Researcher: The target is an IclR family transcriptional regulator from Actinomycetes, with this sequence: MSDGPSSMVDRVVLILGVFERSGGRLTLGQISSRSGLPRTSVHRILQQLVSARWLQRSDNEYTLGLRMFEIGSLVVRRTRISDVARPFMQELCATTGQVVHLALLDERDVVYLEKIGGAFASTLPSRVGGRLPAHCTGVGKVLLAYSPRAVVDRYLEGGLCPRTRTSIGSADALEAAMVRIRNCGYSTESGEASPGVACVAAPILEFDSAVAAISVCGPQERIRVDELKYRVMWTAAEISRRLTATAHPLPA

The starting minibinder is: MKLSEVKEIKDAVEEIFFSLARAVASGRPGSSAESVESARELADELLELLDLLDRLEEELERLERRRR

Computed backbone of the complex, before any changes:
Amino acid sequence: MSDGPSSMVDRVVLILGVFERSGGRLTLGQISSRSGLPRTSVHRILQQLVSARWLQRSDNEYTLGLRMFEIGSLVVRRTRISDVARPFMQELCATTGQVVHLALLDERDVVYLEKIGGAFASTLPSRVGGRLPAHCTGVGKVLLAYSPRAVVDRYLEGGLCPRTRTSIGSADALEAAMVRIRNCGYSTESGEASPGVACVAAPILEFDSAVAAISVCGPQERIRVDELKYRVMWTAAEISRRLTATAHPLPA
Amino acid sequence: MKLSEVKEIKDAVEEIFFSLARAVASGRPGSSAESVESARELADELLELLDLLDRLEEELERLERRRR
Repeated sequence: MSDGPSSMVDRVVLILGVFERSGGRLTLGQISSRSGLPRTSVHRILQQLVSARWLQRSDNEYTLGLRMFEIGSLVVRRTRISDVARPFMQELCATTGQVVHLALLDERDVVYLEKIGGAFASTLPSRVGGRLPAHCTGVGKVLLAYSPRAVVDRYLEGGLCPRTRTSIGSADALEAAMVRIRNCGYSTESGEASPGVACVAAPILEFDSAVAAISVCGPQERIRVDELKYRVMWTAAEISRRLTATAHPLPA
Repeated sequence: MKLSEVKEIKDAVEEIFFSLARAVASGRPGSSAESVESARELADELLELLDLLDRLEEELERLERRRR
């Protein structure tokens, strides 16, 4: 019988994964139960993580420490994309009145870098730093459509678990969606990530490869694809142009 | 003007818009700010034209339903 994770690093990763999934403040018991690790092992690791300021303890509860933010802030490329995109996203949000996302592809998920919107934003499952399966999202489908073939092949090998009844669930359906997206330059999804929600997304490109995607999301009855596709595609194009321009040294 | 002709014009204007967006997205480093601003102005004009064509299409559809 396997004894579970064999290294201290593996055990730390499991514990941090509990915070990633659960968020907020957690007790020793909750962390032990959700990580599958014995209480004594978890307690020792938590003491070390608090000492290193990776976690913070208040009373009998633990939260992520500021050290995690300090290290995460060194992800320069993701910060740069967000900084370039943010003014365009704000304009798109103001123009459309809907929630605007910026996301990138990591492994099998989109990771949200920015989320701008009003009251409806709080009802969406997305959050900055959060992940959703790529094949179930507008941003994910456009990122896959503009990814190298090897990336797509590896993604398909991992299977396509649907989140909703309308999520893509087969390789053939995803291939067909990617062909349509490459032909028209944008993706749509309606109810695939969350019932009642629709999105229009377009790729942000560097040298013909998608490095991120931008989307407009809202209630299905408010997302008029025929109008929004132009705005979303244009915004993506402007971000792509600006991102490339700021990446190169200016001539003297 | 016939409804089919309006639809054909809309398709052509839309393709011009998509081509412009692709050109902006793939612009070489060092492209002047003036050329990007001109492209943005053209995009705005194309969107206004598409909106007008949408309204014209709606009117022609309404008129064709009444003719029977």

Modeller: Every structure and binding effect described here is a computational prediction, not a measurement.

Researcher: With the starting binder as the template, what do Phe18Glu and Ala21Lys in helix 1 do alongside Ala39Gln in helix 2?

Modeller: The design is predicted to bind worse. In the template, Phe18 lies against the target's Tyr230 and Met233, Ala21 sits on its Trp234, and Ala39 grazes that tryptophan. Putting charges on this largely nonpolar surface is plausibly costly, but the design has no reliable modelled placement, and no single mutation can be blamed.

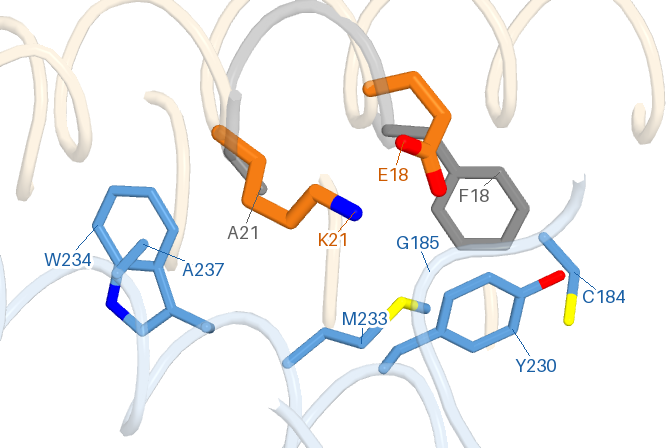
Ala21Lys and Phe18Glu, with old side chains in gray, new ones in orange, and target residues including Tyr230, Met233 and Trp234 in blue. Here and below, any dashes link polar atoms that lie close in one sampled model; the text counts only contacts that most of the models share.

Researcher: What about Glu14Pro and Ala21Asp in helix 1, with Ser31Asn in the loop?

Modeller: Predicted binding is far weaker. The template's Glu14 forms a salt bridge with the target's Lys229 and both hydrogen-bonds to and leans on its Tyr230, while Ser31 only brushes target Arg241. The new contacts are uncertain. Proline cannot reproduce those polar interactions and tends to break helices, and aspartate would bring a charge against target Trp234, so either could contribute.

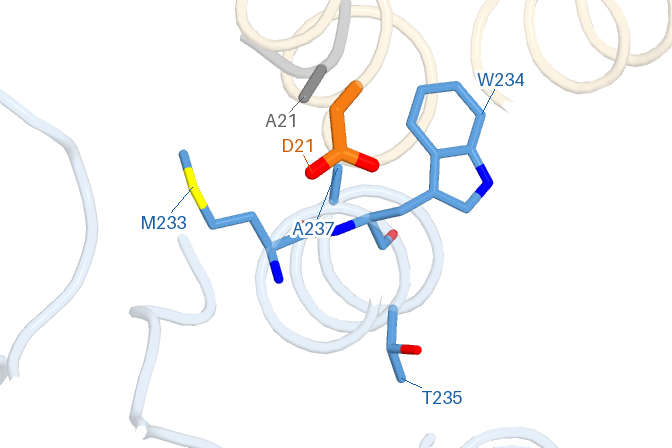
Ala21Asp, with the variant laid onto the template's pose, near target Met233, Trp234 and Ala237.

Researcher: How does Ser31Tyr fare with Arg40His and Leu47Tyr in helix 2?

Modeller: Predicted affinity falls. The binder's Arg40 forms salt bridges with target Glu91 and Glu238; histidine instead hydrogen-bonds to Glu238 and rests against it and Trp234. The new Tyr47 keeps contact with target Tyr230 and adds a hydrogen bond to Arg231, while position 31 stays marginal. Losing the positive charge may outweigh the additions, though this design doesn't isolate it.

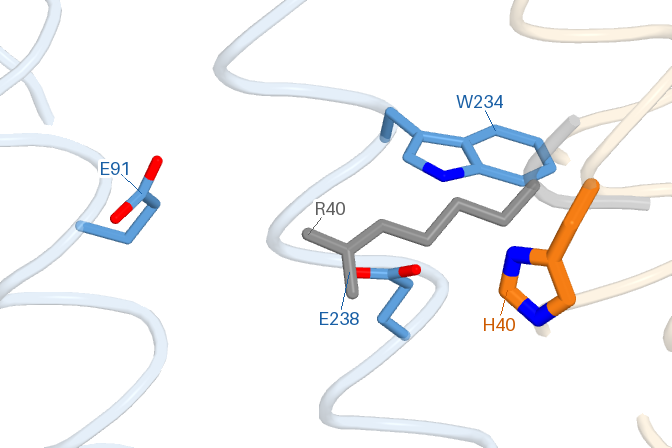
Arg40His beside target Glu91, Trp234 and Glu238.

Researcher: And Arg40Ile alone?

Modeller: It is predicted to destabilize the complex. The salt bridges disappear, and isoleucine only skims the target's Trp234 and Arg241. This suggests that the acidic patch suits a long, positively charged side chain.

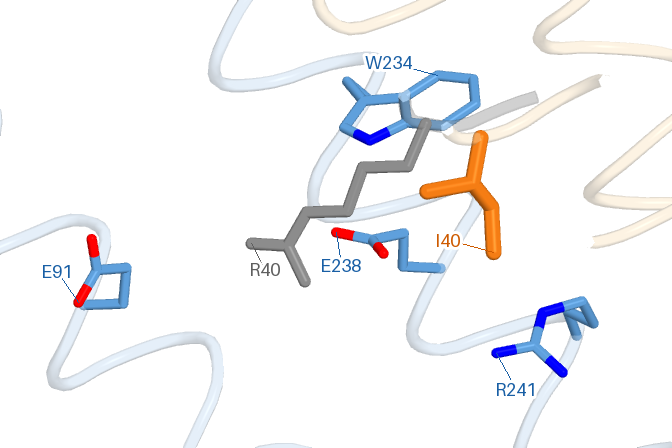
Arg40Ile with target Glu91, Trp234, Glu238 and Arg241.

Researcher: What does Asp54Asn do, farther along helix 2?

Modeller: Predicted binding is about the same, so the starting binder remains the template. Aspartate has no persistent target contact here, and its neutral counterpart only grazes the target's Asp226 and Tyr230.

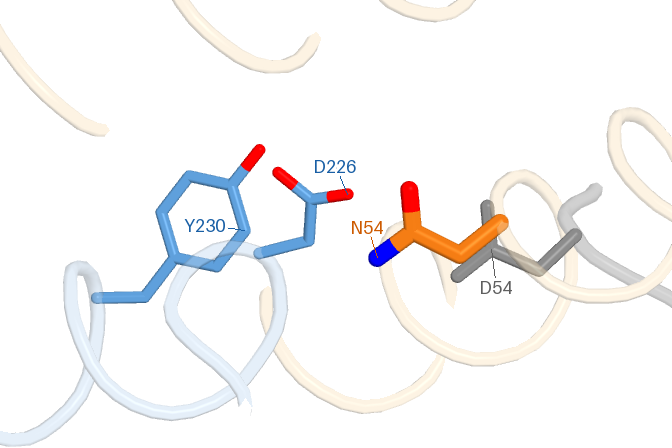
Asp54Asn near target Asp226 and Tyr230.

Researcher: What happens with Phe17Val and Ala25Leu in helix 1, plus Ser31Glu?

Modeller: This design is predicted to bind far worse. The template's Phe17 nestles against target Tyr230 and Trp234, and its Ala25 meets target Ala237. Valine may leave a gap and leucine may crowd a close fit. With no dependable model of the complex and the loop also mutated, the cause remains open.

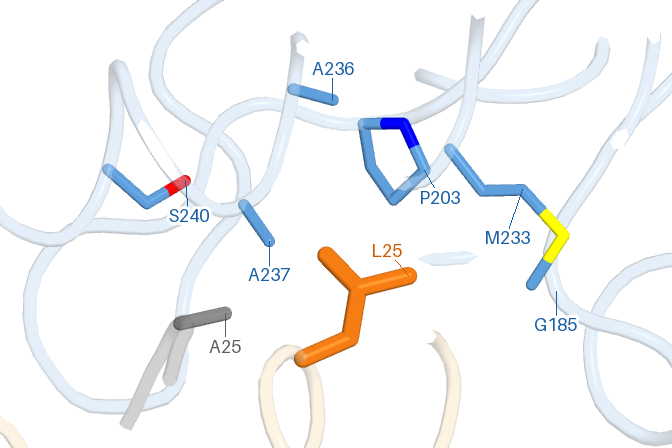
Ala25Leu among target residues including Met233, Ala237 and Ser240.

Researcher: How about Phe18Asn by itself?

Modeller: Predicted binding is weaker. The binder's ring covers target Tyr230 and Met233, whereas asparagine hardly reaches Met233 and loses Tyr230. A small polar side chain seems a poor replacement for that hydrophobic packing.

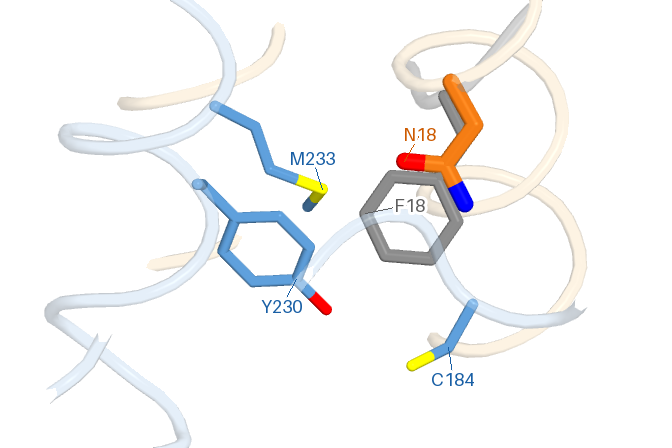
Phe18Asn with target Cys184, Tyr230 and Met233.

Researcher: What does Val24Phe do, near the end of helix 1?

Modeller: Predicted affinity rises sharply, and this design becomes the template. Valine already touches the target's Trp234, Ala237 and Arg241. Phenylalanine keeps those contacts, extends to Glu238, and gains a backbone hydrogen bond with Arg241. The larger ring probably fills the space along the target helix more completely.

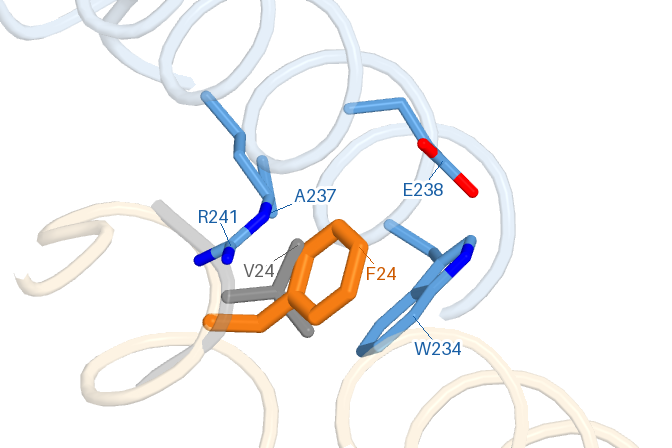
Val24Phe with target Trp234, Ala237, Glu238 and Arg241.

Researcher: And Leu47Ile on that template?

Modeller: It is predicted to stabilize the complex and is carried forward. Leucine rests on target Tyr230, while isoleucine reaches Arg231 too. Elsewhere, the binder's Phe17 gains contact with target Met233. The different branching may let the helices settle more snugly while keeping this position hydrophobic.

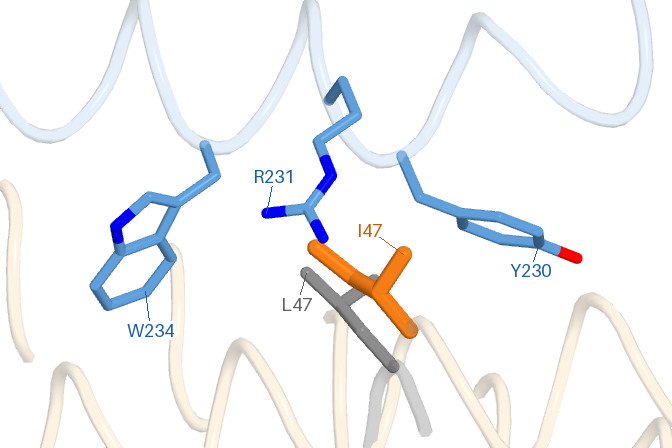
Leu47Ile beside target Tyr230, Arg231 and Trp234.

Researcher: What about Pro29Gly in the loop?

Modeller: Predicted affinity is essentially unchanged, and proline stays. Although Pro29 touches target Thr244 in the starting binder, it has no lasting contact in the current template, and glycine makes none either.

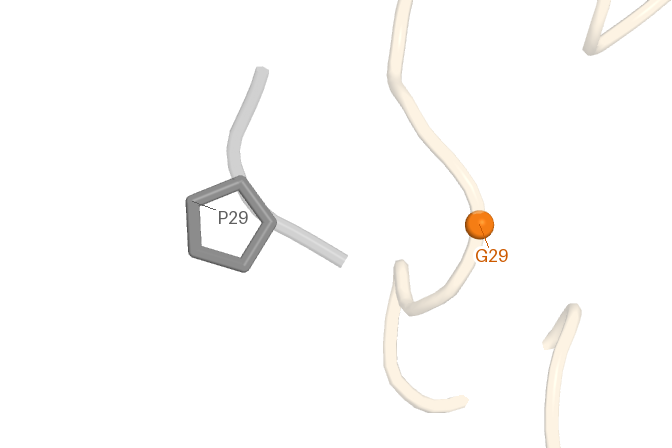
Pro29Gly, with the old binder laid onto the new pose and no target residue close enough to draw.

Researcher: How do Ala23Ser in helix 1 and Val36Ile and Asp54Asn in helix 2 fare together?

Modeller: The design is predicted to bind better, so all three enter the template. Position 23 has no steady target contact before or after. Ile36 presses against target Arg241, which valine only brushes in the preceding template. Asn54 turns a glancing contact into a hydrogen bond to the backbone of target Asp226, and the binder's Asp51 gains a salt bridge with target Arg231. The credit can't be assigned, especially as Asp54Asn alone is neutral in the starting binder.

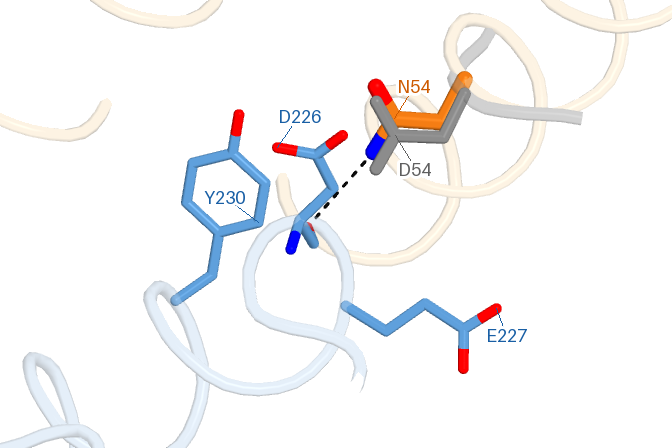
Asp54Asn with target Asp226, Glu227 and Tyr230.

Researcher: What comes of Phe24Tyr with Ala43Lys and Ile47Asn in helix 2?

Modeller: Together they are predicted to destabilize the complex. Tyr24 keeps the ring's packing and hydrogen-bonds to target Glu238, but lacks the backbone bond with Arg241. Lys43 lies on target Trp234, as alanine does, while Asn47 nearly loses touch with target Tyr230. Also gone are the binder's Asp51 salt bridge, its Asn54 hydrogen bond and its Arg40 packing against target Glu238. Helix 2 appears to loosen, though which mutation causes that is unclear.

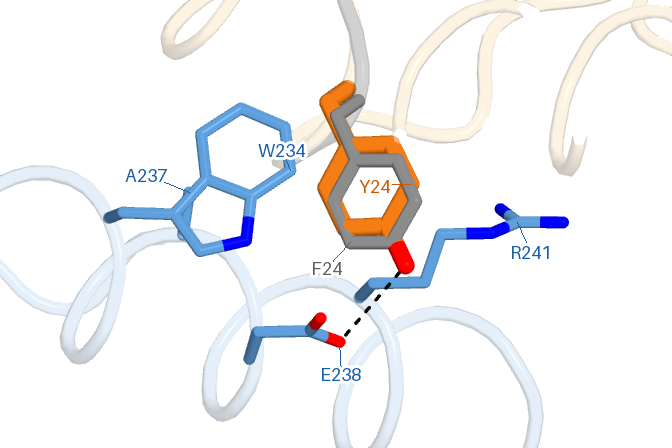
Phe24Tyr among target Trp234, Ala237, Glu238 and Arg241.

Researcher: What does Gly27Glu do in the loop?

Modeller: Predicted binding holds about level, and the template keeps glycine. Glycine skims target Arg241 and Thr244, and glutamate skims only Arg241. The binder's Pro29 gains contact with target Thr244 and Ala245, while Phe24 loses its backbone hydrogen bond, so the changes may offset each other.

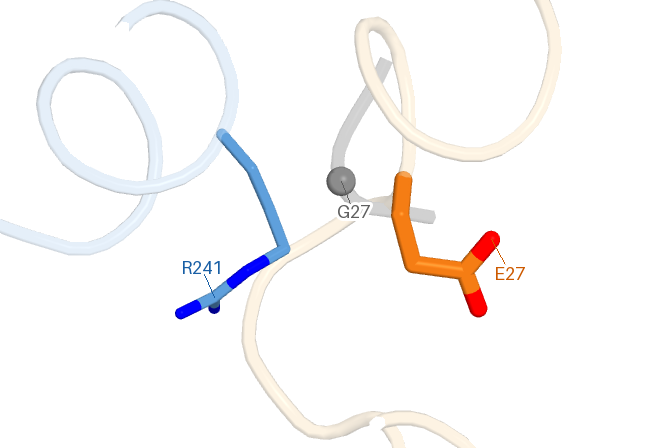
Gly27Glu near target Arg241.

Researcher: How does Arg40Ala fare?

Modeller: Predicted affinity falls. In this template, arginine lies against target Glu238 and forms a salt bridge with it, whereas alanine only grazes Trp234. Target Arg231 also switches its salt bridge from the binder's Asp51 to Asp44. As with histidine and isoleucine, losing the long, positive side chain is a likely cost.

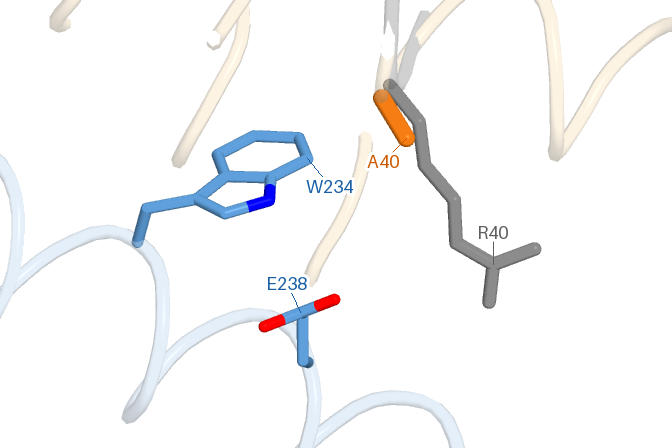
Arg40Ala beside target Trp234 and Glu238.

Researcher: And Phe17Ile?

Modeller: Predicted binding is much weaker. Phenylalanine spans the target's Tyr230, Met233 and Trp234, but isoleucine retains only Tyr230, and the binder's Glu14 loses its hydrogen bond to that tyrosine. Being hydrophobic seems insufficient here without the ring's breadth, which also fits the design containing Phe17Val.

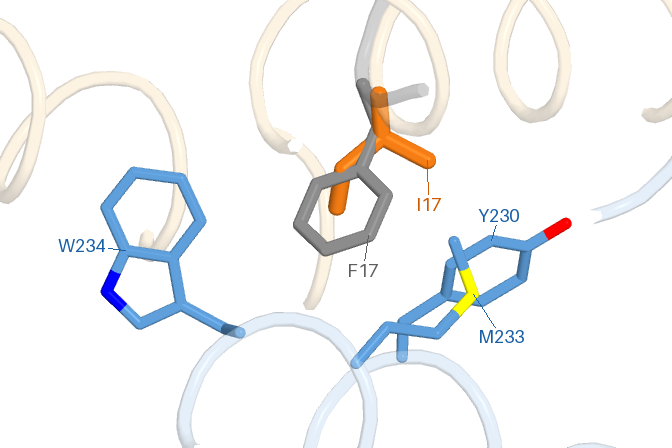
Phe17Ile with target Tyr230, Met233 and Trp234.

Researcher: Which design is best overall?

Modeller: The one carrying Ala23Ser, Val24Phe, Val36Ile, Leu47Ile and Asp54Asn is predicted to bind far better than the starting binder, with a confidently modelled interface. Its sequence is: MKLSEVKEIKDAVEEIFFSLARSFASGRPGSSAESIESARELADELIELLDLLNRLEEELERLERRRR

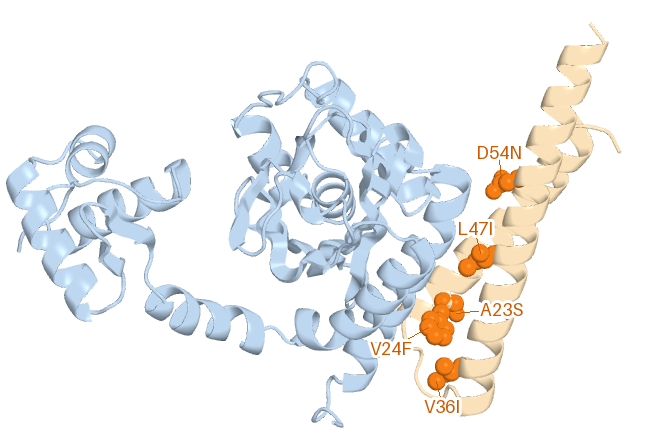
The whole final complex, with the target in pale blue, the binder in pale orange, and side chains that differ from the start as orange spheres.

Researcher: What does this target want from a binder?

Modeller: The predictions favor hydrophobic cover for the target helix bearing Tyr230, Met233, Trp234 and Ala237. On the binder, that means phenylalanines at 17, 18 and 24 and isoleucine at 47, supported by Leu20, Ile36 and Leu50. Alanines fit at 21, 25 and 43, although replacements there appear only alongside other mutations.

Around that core, they favor matched polar partners, most clearly the binder's Arg40 opposite target Glu238. The binder's Glu14, Asp51 and Asn54 meet the target's Lys229, Arg231 and Asp226 backbone respectively, with less certain individual value. Single loop mutations at 27 and 29 make little predicted difference. The predictions argue against giving up the rings at 17 and 18 or the arginine at 40 and, more tentatively, against putting proline in helix 1 or charges in the hydrophobic core of the interface.